Interviewer: What is the target, and where does the binder sit?

Designer: The target is an ABM domain-containing protein from Actinomycetota. The binder, a nanobody, covers a site made of strands, helices and adjoining loops. All structures and binding effects discussed here are predicted, not measured.

Interviewer: Numbering runs sequentially along each chain, with no antibody scheme.

The target is: MAVIETHTFRLRAGADEEAFLQTDKLVQTAFIANQPGFVRRTTARGIDREWIVIVLWRSDADATAAAAVPHDSVAAFAGFTEAVATKRYTTLD

The starting nanobody is: EVQLVESGGGLVQPGGSLRLSCAASGRIDSIDLMGWYRQAPGKGRELVAGIAVRVGKTGYADSVKGRFTISRDNAKNTLYLQMNSLRPEDTAVYYCAFSDGSSYSSWGGGWDYWGQGTLVTVSS

Folding the sequences together gives this model.
């Protein structure tokens, strides 16, 4: 069954938003787009430095396998963020 | 609860090898992810190698591919990192980490259990 993975976070105080967005694009193009079972990824800006990234995976196993794969773009992305919370949901369709 | 203890760190010359061990105790039958992170001085903690247990797949950072091998002993609760062809830039505190799926992501963190770390120094 397909799964939705959510990642909510704040940008660190003083973080360069333009640089963050370029790094977010790099995660998409250099890493996640190449992972087996990837379907779609969306990044959205919230209020008060809050953000969400939503990833749709074909299966729970695919999402877990991707979590085991290190990538420099992911490490760079993490450097912009604080107060990270993640959740995984099974789709109903 | 899971407790993790690393061992095997030390001082080694460039080109040398080390094998890190991570002994796990407690209930680990629900563990979904196992991995090694490292933290170099003045830098953030980064995932170096990981295993997705249920799928049986492994992943490596580009900087260590072909040099490092992650493995586990299926009969024991032990995770290993074989590090070959070591370079000065591999100098870091290495941590093992496990996740049972309660707060992790497909990238970038939320792993539940961490060891205390073992120092690896590669001196030219």
């Amino acid at each position: 069954m397909a799964v939705i993975e959510t990642h909510t976070f704040r940008l660190r105080a003083g973080a360069d938003e333009e640089a963050f967005l370029q790094t977010d694009k790099l995660v998409q193009t250099a890493f996640i787009a190449n992972q087996p079972g990837f379907v779609r990824r969306t990044t959205a800006r919230g209020i008060d430095r809050e953000w969400i990234v939503i990833v749709l995976w074909r299966s729970d196993a695919d999402a877990t396998a991707a979590a085991a794969v290190p990538h420099d773009s992911v490490a760079a992305f993490a450097g912009f963020t604080e107060a990270v919370a993640t959740k995984r949901y099974t789709t109903l369709d | 609860e899971v407790q993790l203890v690393e061992s095997g760190g030390g001082l080694v010359q460039p080109g040398g090898s080390l094998r890190l061990s991570c002994a796990a105790s407690g209930r680990i039958d629900s563990i979904d992810l196992m991995g090694w992170y490292r933290q170099a001085p003045g830098k953030g903690r980064e995932l170096v190698a990981g295993i997705a247990v249920r799928v049986g797949k492994t992943g490596y950072a580009d900087s260590v591919k072909g040099r490092f091998t992650i493995s586990r002993d299926n009969a024991k609760n032990t995770l290993y990192l074989q590090m070959n062809s070591l370079r000065p830039e591999d100098t870091a505190v290495y941590y093992c980490a496990f996740s049972d799926g309660s707060s992790y992501s497909s990238w970038g963190g939320g792993w539940d259990y961490w060891g205390q770390g073992t120092l690896v120094t590669v001196s030219s």

Each step makes one substitution in the baseline, the best design so far. Is Val55Leu, in CDR2, predicted to make the association less stable?

Designer: No, predicted stability is about the same, so the baseline stays. Valine and leucine both rest against target Ala61, and the extra carbon finds no new partner.

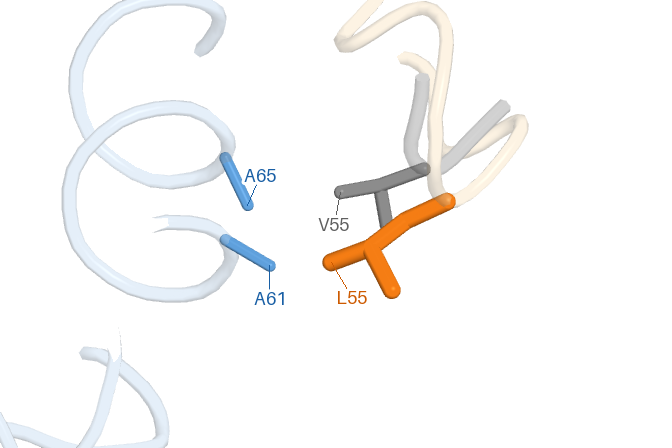
Val55Leu is shown near target Ala61 and Ala65, with the old side chain gray, the new one orange and target residues blue. The close-ups each come from a single predicted structure, whose polar contacts are dashed; only those that persist from model to model count as bonds in the text.

Interviewer: True or false: the CDR2 variant Gly59Phe and the baseline are predicted to bind about equally.

Designer: False; the variant is predicted to bind worse. Binder Gly59 only grazes target Ala68, Val69 and Pro70. There may be too little room for a ring, but the variant cannot be placed reliably, so that is an inference.

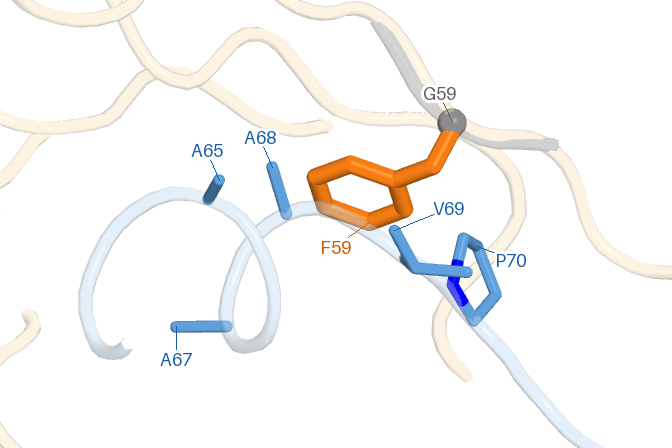
Gly59Phe is overlaid on the earlier pose, near target Ala68, Val69 and Pro70.

Interviewer: Is Ala52Tyr, also in CDR2, expected to enhance or reduce affinity?

Designer: It is expected to reduce it greatly. The alanine's methyl group fits against target Thr64, on a helix. Tyrosine yields no dependable binding arrangement, plausibly because its bulk holds the loop away from that helix.

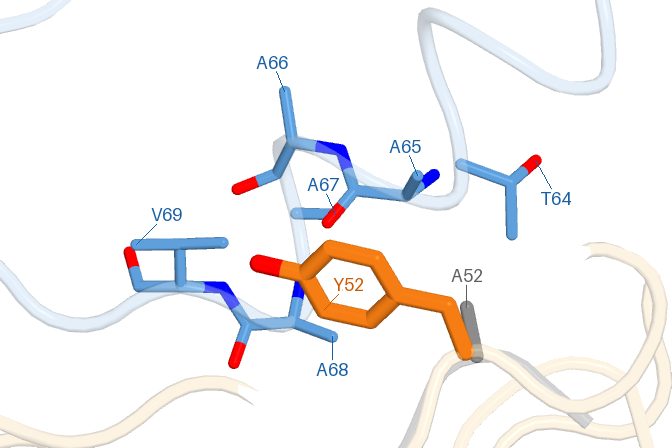
Ala52Tyr is overlaid on the earlier pose, beside target Thr64 through Val69.

Interviewer: Does Gly59Arg retain less predicted affinity than the baseline?

Designer: Yes, far less. Glycine's light contact with target Ala68 through Pro70 gives way to an uncertain placement. Since an aromatic ring and a flexible, charged chain both do harm, size is the likely shared problem.

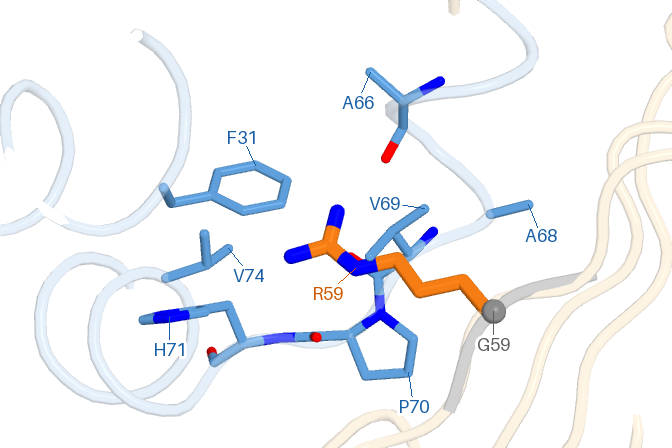
Gly59Arg is overlaid on the earlier pose, near target Ala68, Val69, Pro70 and His71.

Interviewer: Does Arg54Ile, in CDR2, outperform the baseline in modelled binding?

Designer: No, they are predicted to perform alike, and arginine stays. It forms a salt bridge with target Asp60 but also lies near the positive target Arg88. Isoleucine makes no lasting contact, so losing an attraction and a repulsion may balance out. Binder Leu33, Tyr104 and Trp107 also lose, respectively, packing with target Thr64, a hydrogen bond to Arg88 and packing with Val74, at no evident cost.

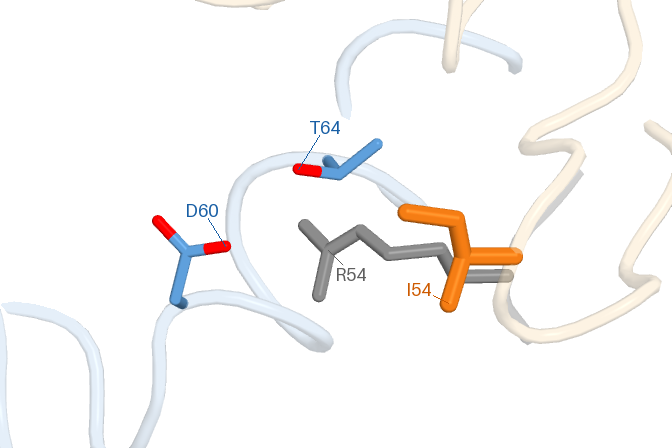
Arg54Ile is shown with target Asp60 and Thr64.

Interviewer: In CDR3, does Ser105Glu make the modelled association less stable?

Designer: Yes, it is predicted to be less stable. The serine lies against target Thr86, while the variant's placement is unreliable. Glutamate's length may fit poorly, and its charge could repel nearby target Glu5.

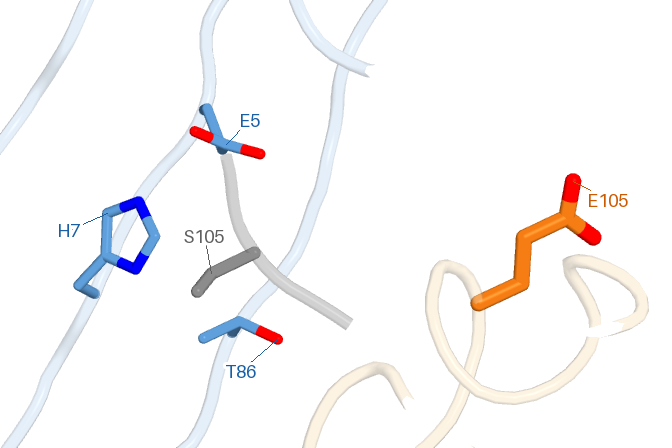
Ser105Glu is overlaid on the earlier pose, with target Glu5, His7 and Thr86.

Interviewer: Suppose I claim that Leu33Phe, in CDR1, leaves predicted binding about equal. True or false?

Designer: False; predicted binding is far worse. The leucine nestles among target Thr64, Ala67 and Ala68, and phenylalanine gives no trustworthy arrangement. Both are hydrophobic, which suggests that shape matters: a rigid ring may not fit where a branched chain does.

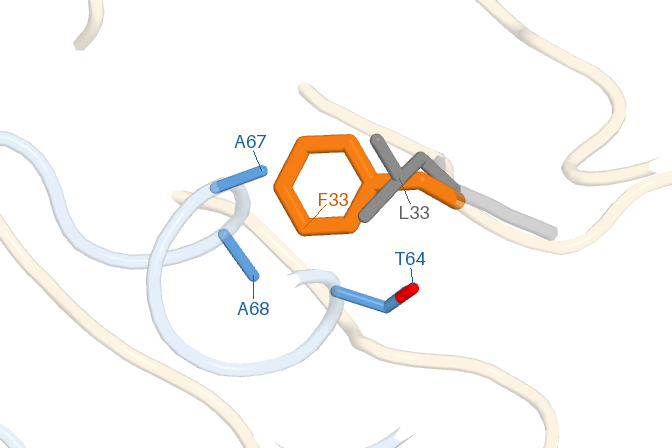
Leu33Phe is overlaid on the earlier pose, against target Thr64, Ala67 and Ala68.

Interviewer: Should we expect Ser106Ile, in CDR3, to raise or lower affinity?

Designer: It is expected to lower it. The serine hydrogen-bonds to target Glu5 through both side chain and backbone, shares a backbone hydrogen bond with target Ala67, and touches target Trp57 and Ala63. Isoleucine's contacts are uncertain, but removing the hydroxyl and adding bulk probably disrupts this network.

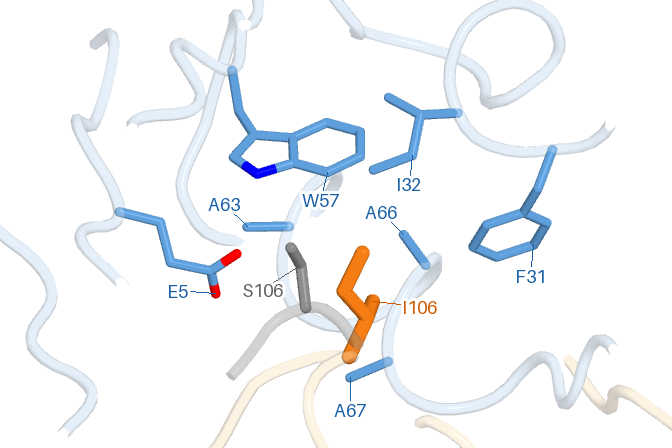
Ser106Ile is shown among target Glu5, Trp57, Ala63 and Ala67.

Interviewer: Does Ala52Leu keep less computed affinity than the baseline?

Designer: Yes, much less. Alanine's fit against target Thr64 is replaced by no convincing arrangement. Leucine is smaller than tyrosine and has no polar group, so together they suggest that this position has very little room.

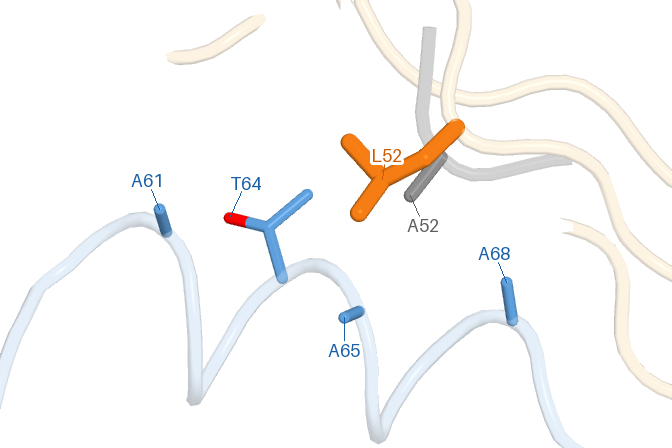
Ala52Leu is overlaid on the earlier pose, near target Ala61, Thr64, Ala65 and Ala68.

Interviewer: Is Ser105Asn predicted to outperform the baseline at binding?

Designer: No, it is predicted to underperform. Serine's contact with target Thr86 again gives way to an unsettled placement. Asparagine is neutral, so charge cannot explain both this and the glutamate result. A side chain that reaches too far might.

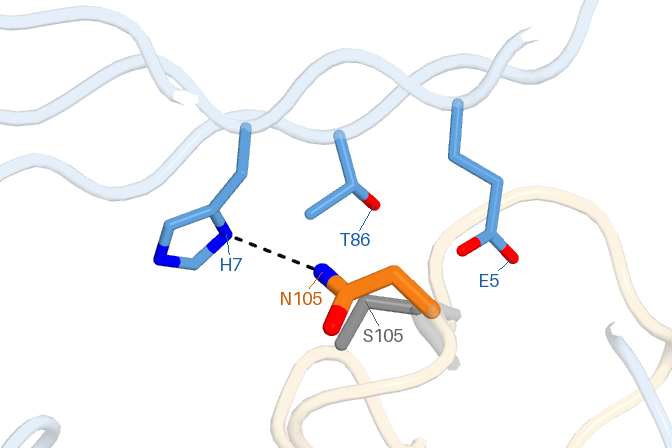
Ser105Asn is shown with target Glu5, His7 and Thr86.

Interviewer: Does Lys57Val, in CDR2, destabilize the predicted complex?

Designer: Yes, the modelled association becomes less stable, and the starting design remains the baseline. The lysine only brushes target Ala65, and the variant cannot be positioned with confidence. The contacts don't explain this loss.

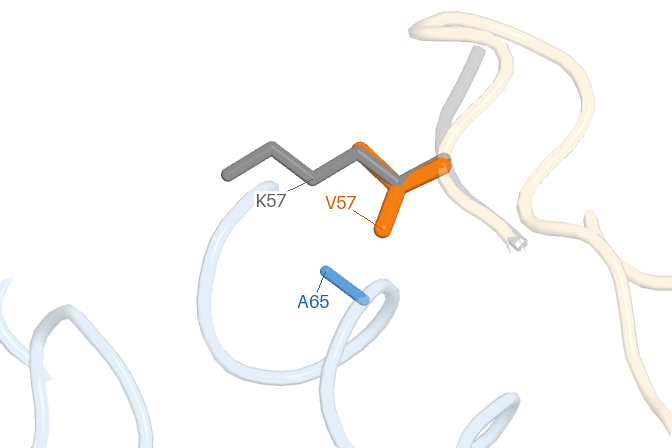
Lys57Val is overlaid on the earlier pose, beside target Ala65.

Interviewer: True or false: Asp32Asn, in CDR1, is predicted to bind about as well as the baseline.

Designer: False; it is predicted to bind better, and it becomes the baseline. The aspartate sits near target Asp60, negative beside negative. Asparagine is similar in size but neutral, and lightly touches target Asp60 and Thr64. Relief of repulsion probably explains the gain, which comes even though binder Arg54 loses its salt bridge to target Asp60.

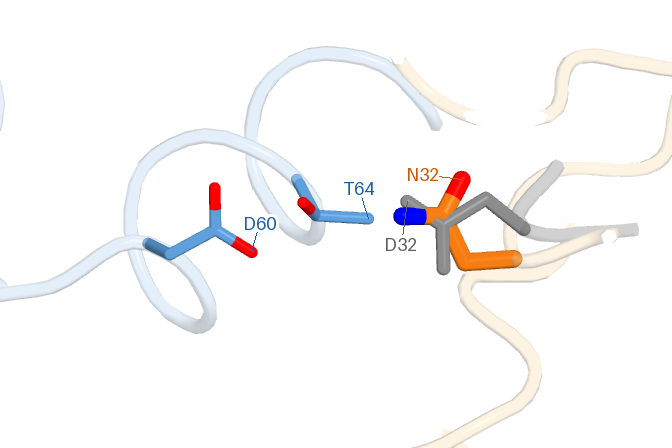
Asp32Asn is shown with target Asp60 and Thr64.

Interviewer: On this baseline, is Val55Leu expected to enhance or reduce affinity?

Designer: It is expected to do neither, so valine stays. Either side chain again meets target Ala61. Binder Arg54 regains its salt bridge, while binder Tyr104 and Ser105 lose packing against target Thr64 and Thr86, respectively. These shifts may cancel.

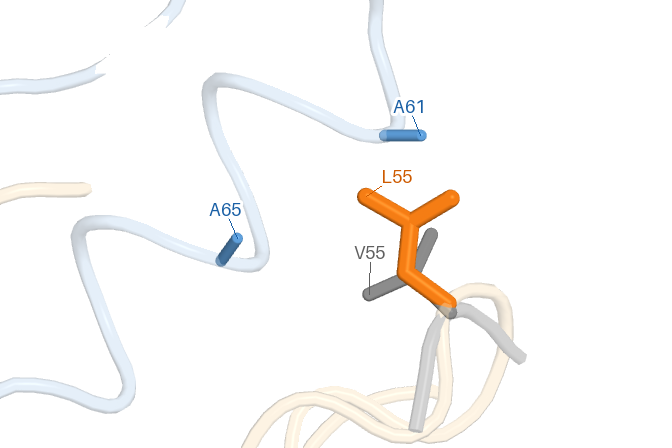
Val55Leu is shown with target Ala61 and Ala65.

Interviewer: Does Ser105Thr retain less predicted affinity than the baseline?

Designer: No, it retains about the same, and the baseline is unchanged. Threonine keeps the contact with target Thr86, adds one with Glu5 and hydrogen-bonds to His7. A compact, hydroxyl-bearing side chain seems to be tolerated, though the added contacts bring no clear benefit.

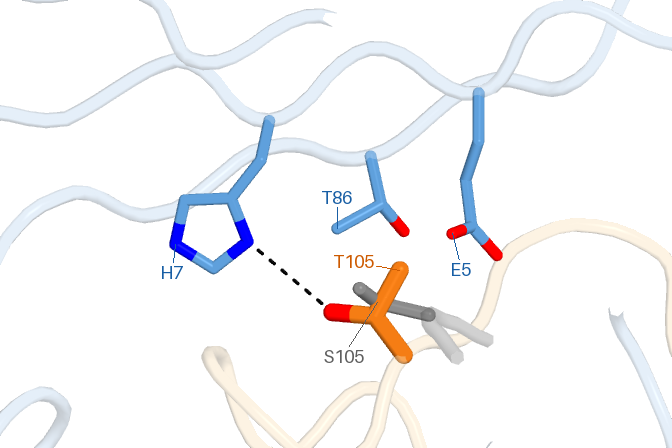
Ser105Thr is shown with target Glu5, His7 and Thr86.

Interviewer: Does Ser102Arg, in CDR3, beat the baseline in computed binding?

Designer: No, the predictions are alike, and serine stays. Neither residue holds a steady contact with the target, which is probably why so large a change in size and charge matters so little.

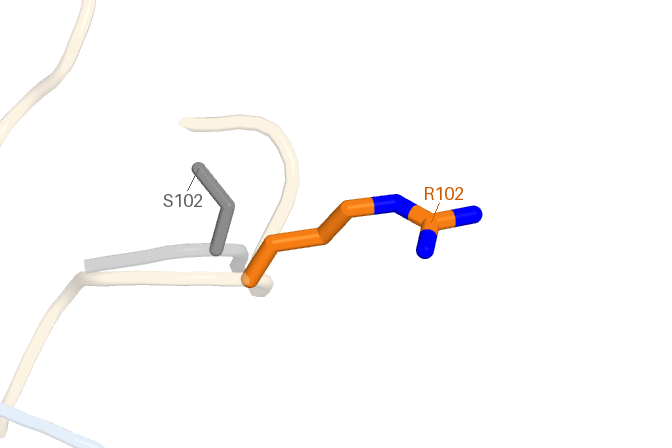
Ser102Arg is shown with no target residue close enough to draw.

Interviewer: Is Gly108Met, in CDR3, predicted to make the association less stable?

Designer: No, the predicted association becomes far more stable, and this is the new baseline. Glycine barely reaches target His7 and Val74. Methionine lies against target His7, Phe77 and Val84, and its flexible, nonpolar chain probably fills space that glycine leaves empty.

The surrounding interface shifts too. Binder Leu47 gains contact with target Ala68, and binder Tyr104 settles against target Thr86 and Lys87 while losing its hydrogen bond to Thr64. Binder Ala52 and Val55 lose their packing against target Thr64 and Ala61, respectively.

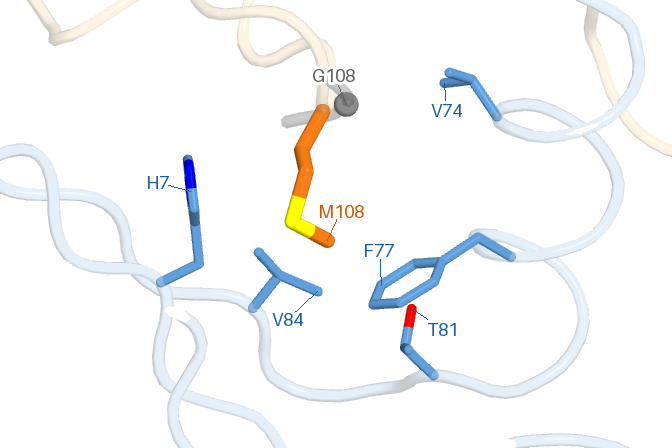
Gly108Met is shown among target His7, Val74, Phe77, Thr81 and Val84.

Interviewer: True or false: Asn32Gly and this baseline bind about equally in the predictions.

Designer: False; the variant is predicted to bind worse, so asparagine stays. Its light touch on target Thr64 disappears, and binder Leu33, Leu47 and Ala52 lose packing against target Thr64, Ala68 and Ala65, respectively. Binder Ala52 and Arg54 gain contacts with target Thr64, and the Arg54 salt bridge returns, apparently without compensating. Neutrality alone seems insufficient here; glycine may leave the loop too flexible.

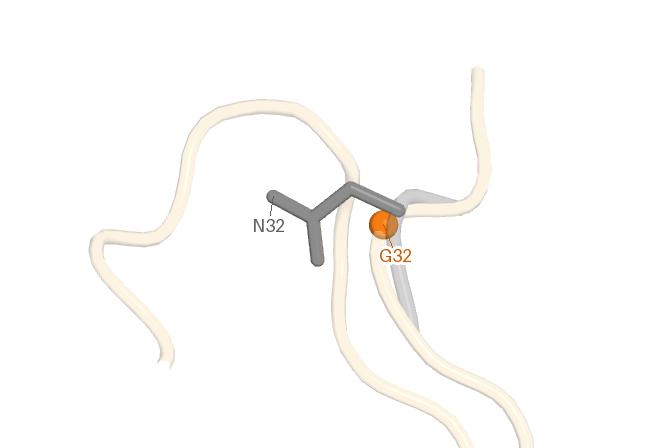
Asn32Gly is shown with the old binder laid onto the new pose and no target residue close enough to draw.

Interviewer: With Met108 in the binder, is Ser105Thr expected to enhance or reduce affinity?

Designer: It is expected to enhance it, and it is carried forward. Serine and threonine both make a backbone hydrogen bond to target Arg88 here, so the contacts don't explain the gain. Threonine's branching might steady the loop in its shifted setting. A substitution that makes no difference on one baseline can evidently help on another.

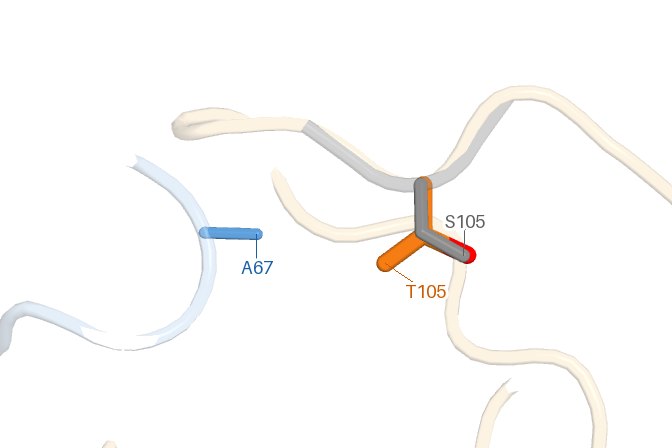
Ser105Thr is shown with target Ala67.

Interviewer: Which design comes out best overall?

Designer: The one carrying Asp32Asn, Gly108Met and Ser105Thr. It is predicted to bind far better than the start, and its interface is modelled with confidence.

Its sequence is: EVQLVESGGGLVQPGGSLRLSCAASGRIDSINLMGWYRQAPGKGRELVAGIAVRVGKTGYADSVKGRFTISRDNAKNTLYLQMNSLRPEDTAVYYCAFSDGSSYTSWMGGWDYWGQGTLVTVSS

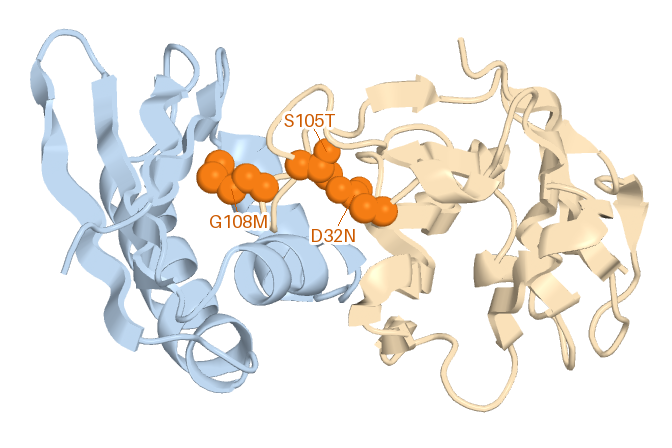
The whole final complex is shown with the target pale blue, the binder pale orange and the side chains changed by Asp32Asn, Ser105Thr and Gly108Met as orange spheres.

Interviewer: What does this target want from a binder?

Designer: The predictions favor a large hydrophobic anchor in CDR3. Binder Trp107 lies against target Val27, Phe31, Ile32, Val74 and Phe77 and hydrogen-bonds to His7, while binder Met108 covers target His7, Phe77 and Val84. Binder Tyr104 lies along target Thr86 through Arg88. Neither aromatic residue is substituted, so their importance is inferred from contacts alone. At binder position 105, the predictions favor threonine once Met108 is present. At 106 they favor serine over isoleucine, though that comparison comes from the starting interface.

Facing the target's helix and the loop after it, they favor a close fit: leucine at binder position 33, alanine at 52 and glycine at 59, with framework Leu47 and Ala61 against target Pro70. Near target Asp60, binder position 32 does best with a neutral amide. The substitutions tried at binder positions 54, 55 and 102 change little.

What the predictions disfavor in the binder is extra bulk at 33, 52 or 59, aspartate or glycine at 32, valine in place of Lys57, and longer polar side chains at 105.